# Mutations in an antibody Fv against a Bacteroidota thioesterase-like protein

The target was a fluoroacetyl-CoA-specific thioesterase-like domain-containing protein from Bacteroidota.

Target sequence: MIVTAHNTAIAMGSGDLSVFATPAMIALMEKAAMELAAQYCEPGQTTVGTRVNVDHKRATAVGIEVEARAELVSQEGRKLTFRVVATDERGEIGSGEHDRFIVDREKFMSKL

Starting Fv (VH then VL, each numbered sequentially): VH: QVQLKESGPGLVAPSQSLSITCTVSGFSLEDWNVNWIRQPPGKGLEWLGMIDWFGKTTYNSALKSRLSITKDNSKSQVFLKMNSLQTDDTARYYCARLDNVTPKVSYFGYWGQGTLVTVSA VL: DIQMTQTTSSLSASLGDRVTISCRASHDIKGYLNWYQQKPDGTLKLLIYYASSLQSGVPSRFSGSGSGTDYSLTISNLEQEDVATYFCQQSYSKQFTFGGGTKLEIK

Predicted complex (target, then binder):
């Protein structure tokens, strides 16, 4: 994705600088993990995010391309743990861990 | 600590039904899959079926018509029922938890001690 | 269904020996193969998962290898406590199947 004026810290209210927002980086990382997790789900299943523990190590300017990728590192019952990394053209900008749980779609929504 | 323990009838007459209970501790049946495996005397291991964390069952295709696996999450119990017993159903019956490193890399990480069931007149 | 074959049903060896137990699958199982030890009292435990990964708490004298359809378990420096029957099991298919077992005895 490209960093825009809409996903900067000032625009999202997470800071006062016009740089790629930490929450936007986290959303990009979670999207990568969610898409990978979907490959392991049976029909009627999905995953929900339950934990994010990441560092945002370097700022990225508006107009620069950023991307995230996820690697599944472990499973404990219904819990999946991912390593997540975000990069821009100069390399890594953030990394850490993300947990997701496998849930039944209908059952999860019925308990809201 | 993770534990599984089978409890069964010991001796059952032919044509009757078998009921075995697996009582688990140290983990939730809502988060883990439990399997049944049997071993006839002097023979190898045969997987019978699994009940997953959502209660969905998968059975050995050769035995499917005679098997029913259910569970009670609140009691930490999994139940095996097998109908129309014959003498060749004599075996040690085990329950085991399916563990994963990833969704595709799985194994039976924890086993009960097994319970002997003899089918004899 | 995927058939698992352990052609050696029993094996006799001396303390300190290195033994190899073979397992063959009827189809390529992509390394999704596990090894279990069954003691004489009937208790079972996992030794090796995913062809070659050693389970926590298992002595390093146990190792696994293989790919495709051919797999093996190796026990180096055989000890008395290794008297057991060894089973391979494939987890490639949801119809889990086991090999017939290889009983190991000490001379």
């Amino acid at each position: 994705m490209i960093v825009t004026a809409h996903n900067t810290a000032i625009a999202m209210g997470s800071g006062d600088l016009s740089v790629f927002a930490t929450p936007a980086m986290i959303a990009l990382m979670e999207k990568a993990a969610m898409e990978l997790a979907a490959q392991y789900c049976e029909p009627g299943q999905t995953t929900v995010g339950t934990r994010v523990n990441v560092d945002h190590k370097r700022a990225t300017a508006v107009g620069i391309e950023v991307e995230a990728r996820a690697e599944l590192v472990s499973q404990e019952g219904r819990k999946l743990t991912f390593r997540v990394v975000a990069t821009d053209e100069r390399g890594e900008i953030g990394s850490g861990e993300h947990d997701r749980f496998i849930v039944d779609r209908e059952k999860f929504m019925s308990k809201l | 600590q993770v534990q599984l323990k089978e409890s069964g009838p010991g001796l059952v007459a032919p044509s009757q039904s078998l009921s075995i209970t697996c009582t688990v501790s140290g983990f939730s049946l809502e988060d883990w899959n439990v399997n049944w495996i049997r071993q006839p005397p002097g023979k190898g291991l045969e997987w019978l079926g699994m009940i997953d964390w959502f209660g969905k069952t998968t059975y050995n295709s050769a035995l499917k018509s005679r098997l029913s696996i259910t569970k009670d999450n609140s009691k930490s119990q999994v139940f095996l029922k097998m109908n129309s017993l014959q003498t060749d159903d004599t075996a040690r019956y085990y329950c085991a938890r399916l563990d994963n490193v990833t969704p595709k890399v799985s194994y039976f990480g924890y086993w009960g001690q097994g319970t002997l069931v003899t089918v004899s007149a | 269904d995927i058939q698992m074959t352990q052609t050696t049903s029993s094996l006799s060896a001396s303390l300190g020996d290195r033994v190899t137990i073979s397992c063959r699958a009827s189809h390529d199982i992509k390394g999704y193969l596990n090894w279990y030890q069954q003691k004489p009292d009937g208790t079972l435990k996992l030794l090796i998962y995913y062809a070659s990964s050693l389970q926590s708490g298992v002595p390093s004298r146990f190792s696994g290898s293989g790919s495709g359809t051919d797999y093996s378990l190796t026990i180096s420096n055989l000890e008395q406590e290794d008297v057991a029957t060894y089973f391979c099991q494939q987890s490639y298919s949801k119809q889990f199947t086991f090999g017939g077992g290889t009983k190991l005895e000490i001379k």

All structures and effects on binding reported here came from computation, and none was measured experimentally.

## The lysines facing target E42

The first mutant combined VH K56Q and VL K94D, replacing lysines that each formed a salt bridge with target E42. The pair was predicted to be strongly damaging relative to the starting design, which remained the baseline. No reliable complex could be modelled. Removing positive charge and placing an acid near E42 probably turned attraction into repulsion, although neither mutation was tested alone.

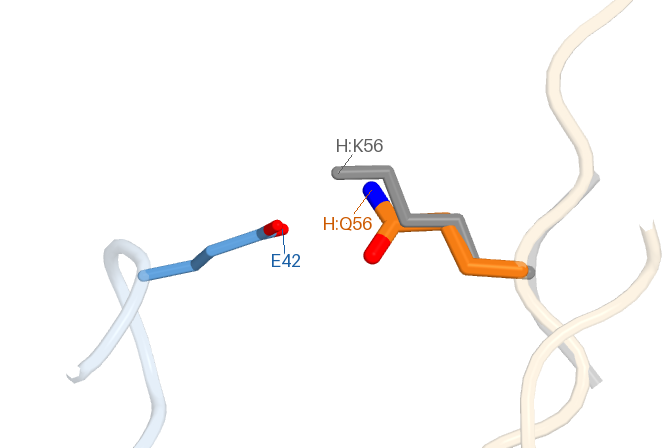
VH K56Q overlaid on the baseline pose near target E42, with the old side chain gray, the new one orange and the target blue. Throughout, dashed lines are the polar contacts of just the one model drawn; the text goes by what most predictions agree on, which may be fewer bonds.

## CDR-H3 against the target strand and helix

VH T102P replaced a threonine that rested against target L72. It was predicted to be advantageous and became the baseline. The proline touched target L72, V73 and S74, and VH K104 gained a hydrogen bond to the backbone of target Q39. In exchange, VH V101 lost its backbone hydrogen bond with target Q75, and VH P103 drew away from target Y40 and L72. The ring may have stiffened the loop while covering more of the strand.

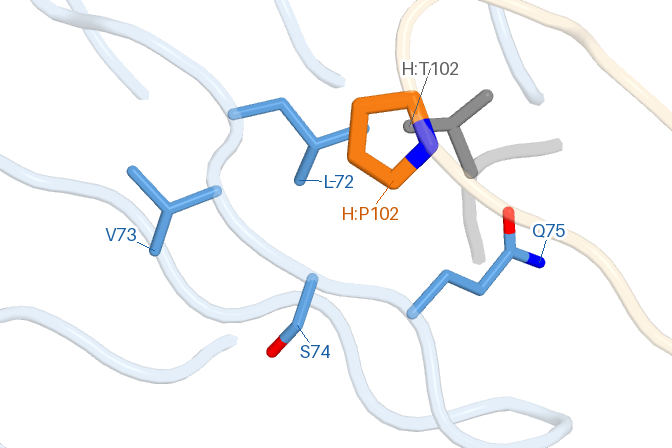
VH T102P beside target L72, V73, S74 and Q75.

VH K104F replaced the lysine that hydrogen-bonded to target Q39 and lay against Q39 and Y40. The prediction was severely damaging, with no dependable binding geometry. A phenyl ring cannot donate a hydrogen bond and may have fitted this helix less readily than a flexible lysine.

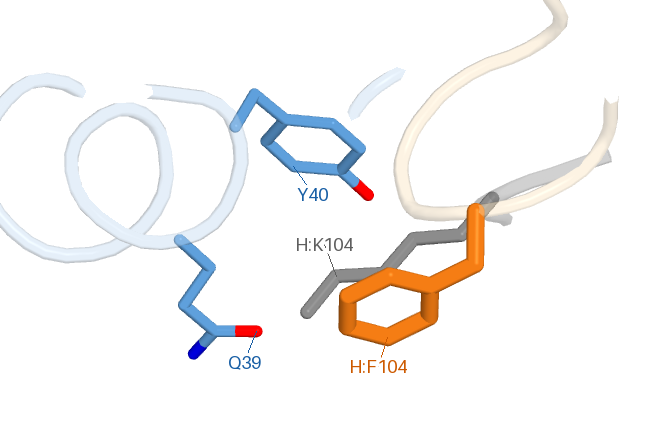
VH K104F overlaid on the baseline pose near target Q39 and Y40.

VH P102A exchanged the proline lying along target L72, V73 and S74 for alanine. This mutant was predicted to be strongly damaging and could not be placed with confidence. Alanine likely offered less packing surface and less backbone restraint than either proline or the original branched threonine.

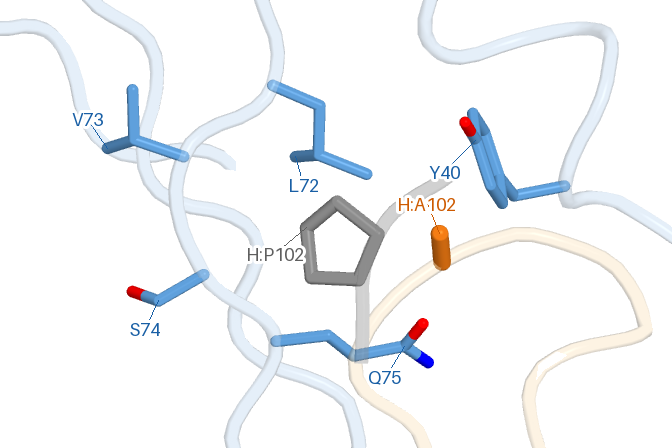
VH P102A overlaid on the baseline pose near target Y40 and L72 through Q75.

## CDR-H2, CDR-H1 and neighbouring loops

In VH W53D, aspartate replaced a tryptophan that contacted target G77, R78 and I102. A large damaging effect was predicted, and the complex was left uncertain. Any attraction to R78 apparently failed to compensate for a ring able to cover both the arginine and the hydrophobic I102.

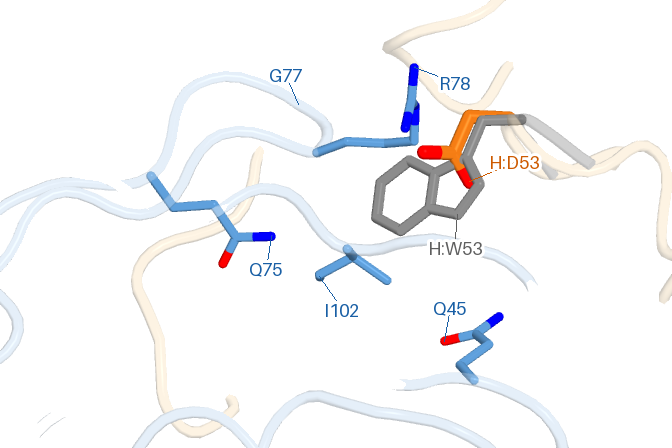
VH W53D overlaid on the baseline pose near target G77, R78 and I102.

VH D52L was paired with VL K94V. The aspartate had only grazed target Q45, whereas the lysine formed a salt bridge with target E42. Together the mutations were predicted to be highly damaging, and no reliable model emerged. Loss of the salt bridge was a plausible cause, but the VH leucine might also have disturbed its own loop.

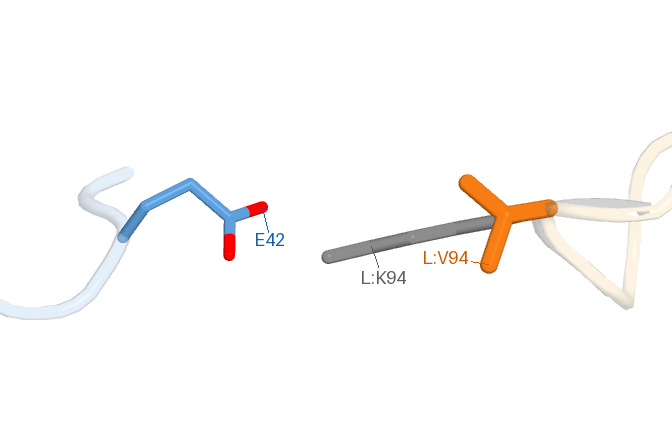
VL K94V overlaid on the baseline pose near target E42.

The next mutant carried VH D31G and VH P103R. The aspartate had held target R78 through a salt bridge and a backbone hydrogen bond, while the proline brushed target Y40. The combination was predicted to be severely damaging and gave no trustworthy pose. Losing the charge pair with R78 could explain this, as could a bulky arginine reshaping CDR-H3.

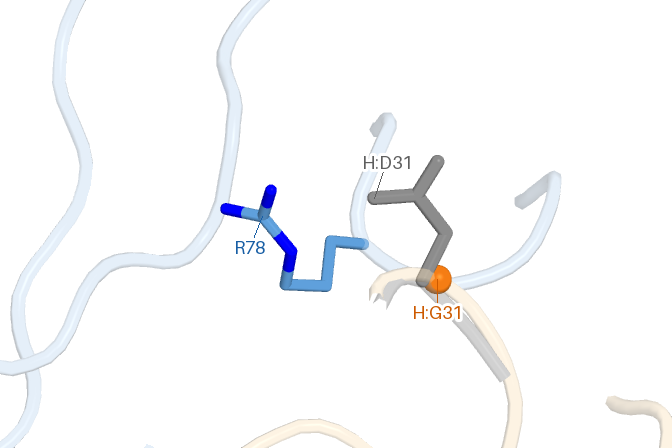
VH D31G overlaid on the baseline pose near target R78.

VH F54R and VH P103N replaced a phenylalanine nestled among target Q45, R78, I102, V103 and D104, and the proline at the edge of target Y40. Their predicted effect was strongly damaging, with the binding mode unresolved. Arginine probably suited the site poorly, bringing positive charge beside target R78, although the asparagine may have contributed.

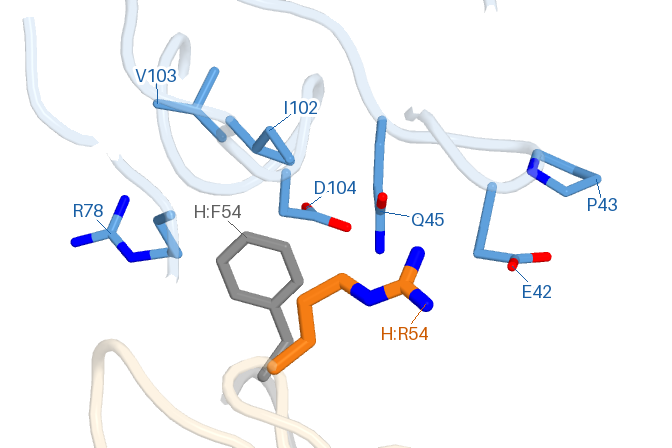
VH F54R overlaid on the baseline pose near target Q45, R78, I102, V103 and D104.

VH E30D shortened a residue whose backbone hydrogen-bonded to target R78. It was predicted to be tolerated, with essentially no change, and was not carried forward. The bond persisted, presumably because a main-chain contact depended little on side-chain length.

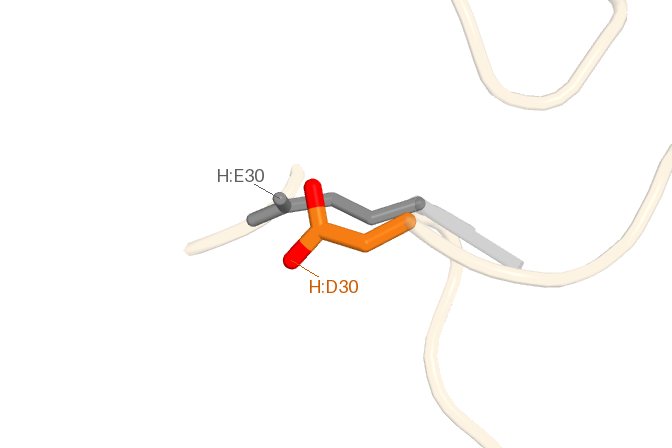
VH E30D, with no target residue near enough to be drawn.

VH D31N, at the aspartate paired with target R78, was combined with VH P102A, at the proline against target L72 through S74. This mutant was predicted to be highly damaging and yielded no credible complex. Because the alanine alone had already had a large effect, the cost of neutralizing VH D31 could not be determined.

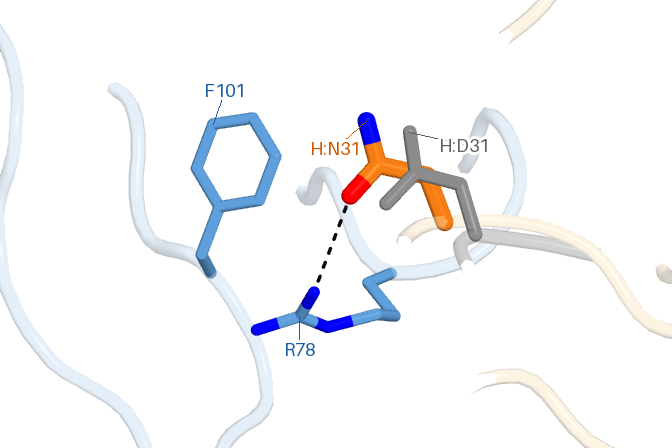
VH D31N with target R78 and F101.

VH W32T replaced the tryptophan lying over target E76 and G77. The change was predicted to be very damaging, and the Fv could not be positioned reliably. Glycine leaves the target backbone exposed to a flat ring, and threonine was probably too small to cover it.

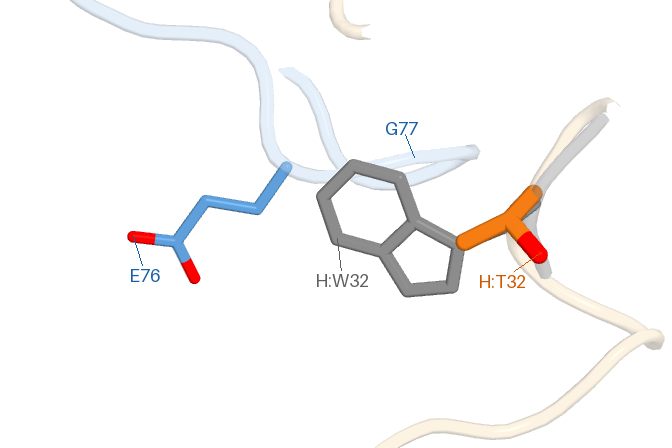
VH W32T overlaid on the baseline pose near target E76 and G77.

VH F54H came with VH N100Y. The phenylalanine had contacted target Q45, R78 and I102 through D104, and the asparagine had touched target Q75. A strongly damaging effect was predicted, without a well-defined complex. Histidine may have been too polar for its site, or tyrosine too large beside Q75; the mutant did not distinguish these possibilities.

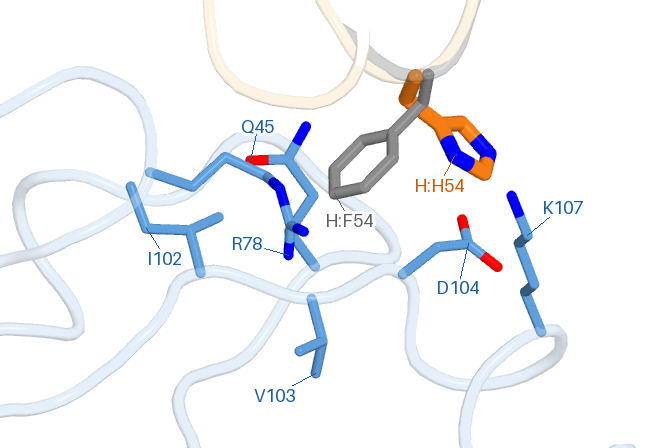
VH F54H overlaid on the baseline pose near target Q45, R78, I102 through D104 and K107.

VH W53Q put a neutral amide in place of the tryptophan against target G77, R78 and I102. It was predicted to be severely damaging, and its placement was uncertain. Since glutamine and aspartate both fared poorly, loss of the ring was a likelier explanation than charge alone.

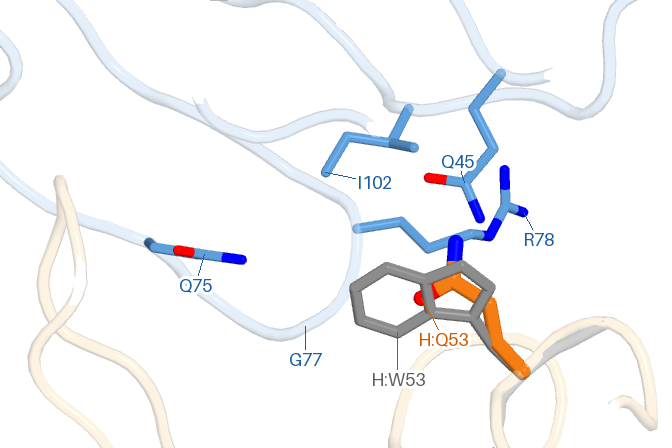
VH W53Q overlaid on the baseline pose near target G77, R78 and I102.

## CDR-H3, CDR-L3 and the aromatic contacts

VH V101G and VL Y92E altered residues that lacked persistent contact with the target. The pair was predicted to be advantageous, and both mutations entered the baseline. The glycine lightly touched target Y40 and Q75, while the glutamate made no stable contact. VH K104 traded its hydrogen bond to target Q39 for one between its own backbone and target Y40. Glycine may have let the loop settle differently, but the contacts did not clearly explain the gain or assign it to either mutation.

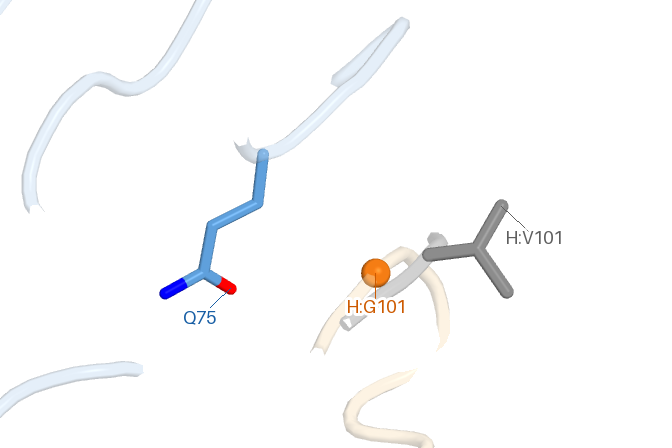
VH V101G beside target Q75.

VH W53Y and VH P103L changed the tryptophan on target G77, R78 and I102 and the proline that skimmed target Y40. Predicted to be advantageous, this mutant became the baseline. Tyrosine kept the contacts with R78 and I102, though not G77, and the backbone hydrogen bond to Y40 passed from VH K104 to VH L103. The result was consistent with a need for an aromatic ring at VH 53, although either mutation could have supplied the improvement.

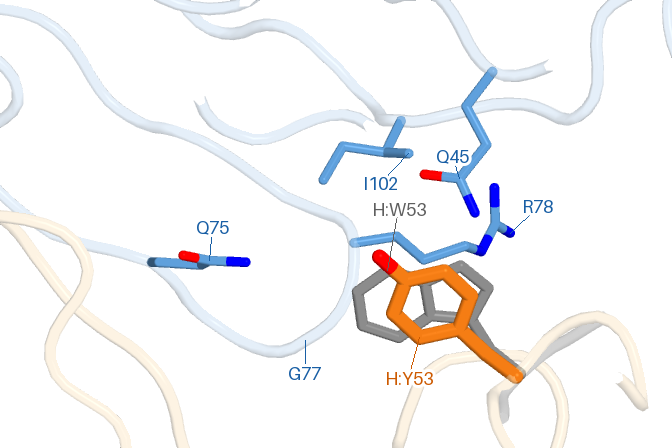
VH W53Y with target Q45, Q75, G77, R78 and I102.

VH W32H substituted histidine for the tryptophan covering target E76 and G77. It was predicted to be damaging, and the baseline was retained. Histidine still touched both residues, but VH F54 lost a backbone hydrogen bond to target K107. Given the larger penalty for threonine, a small ring seemed to replace tryptophan only in part.

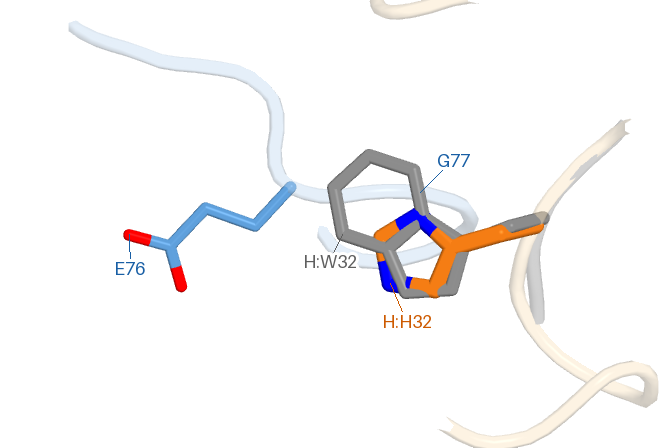
VH W32H beside target E76 and G77.

## The assembled interface

The best design carried VH W53Y, V101G, T102P and P103L together with VL Y92E. Relative to the start, this set was predicted to be strongly advantageous, and its interface was modelled with confidence.

Final Fv: VH: QVQLKESGPGLVAPSQSLSITCTVSGFSLEDWNVNWIRQPPGKGLEWLGMIDYFGKTTYNSALKSRLSITKDNSKSQVFLKMNSLQTDDTARYYCARLDNGPLKVSYFGYWGQGTLVTVSA VL: DIQMTQTTSSLSASLGDRVTISCRASHDIKGYLNWYQQKPDGTLKLLIYYASSLQSGVPSRFSGSGSGTDYSLTISNLEQEDVATYFCQQSESKQFTFGGGTKLEIK

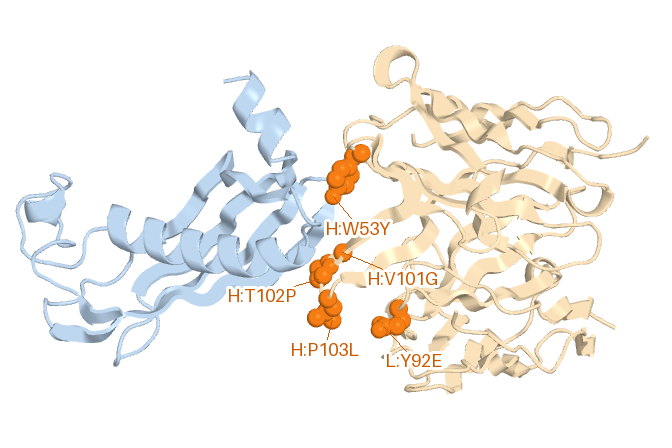
The final complex, with the target pale blue, the Fv pale orange and side chains differing from the start as orange spheres.

The predictions favored aromatic side chains around target G77, R78 and I102: tryptophan at VH 32, tyrosine or tryptophan at VH 53 and, on evidence from paired mutations only, phenylalanine at VH 54. With the same caveat, they favored aspartate at VH 31 opposite target R78 and lysine at VL 94 opposite target E42. In CDR-H3 they preferred proline at VH 102 against target L72 through S74 and lysine at VH 104 against target Q39 and Y40, and accommodated glycine at VH 101 and leucine at VH 103. Either acid served at VH 30, which made its contact through the backbone.

The predictions argued against small or polar replacements for the aromatic residues, alanine at VH 102, phenylalanine at VH 104, and combinations that removed the charged partners of target E42 or R78.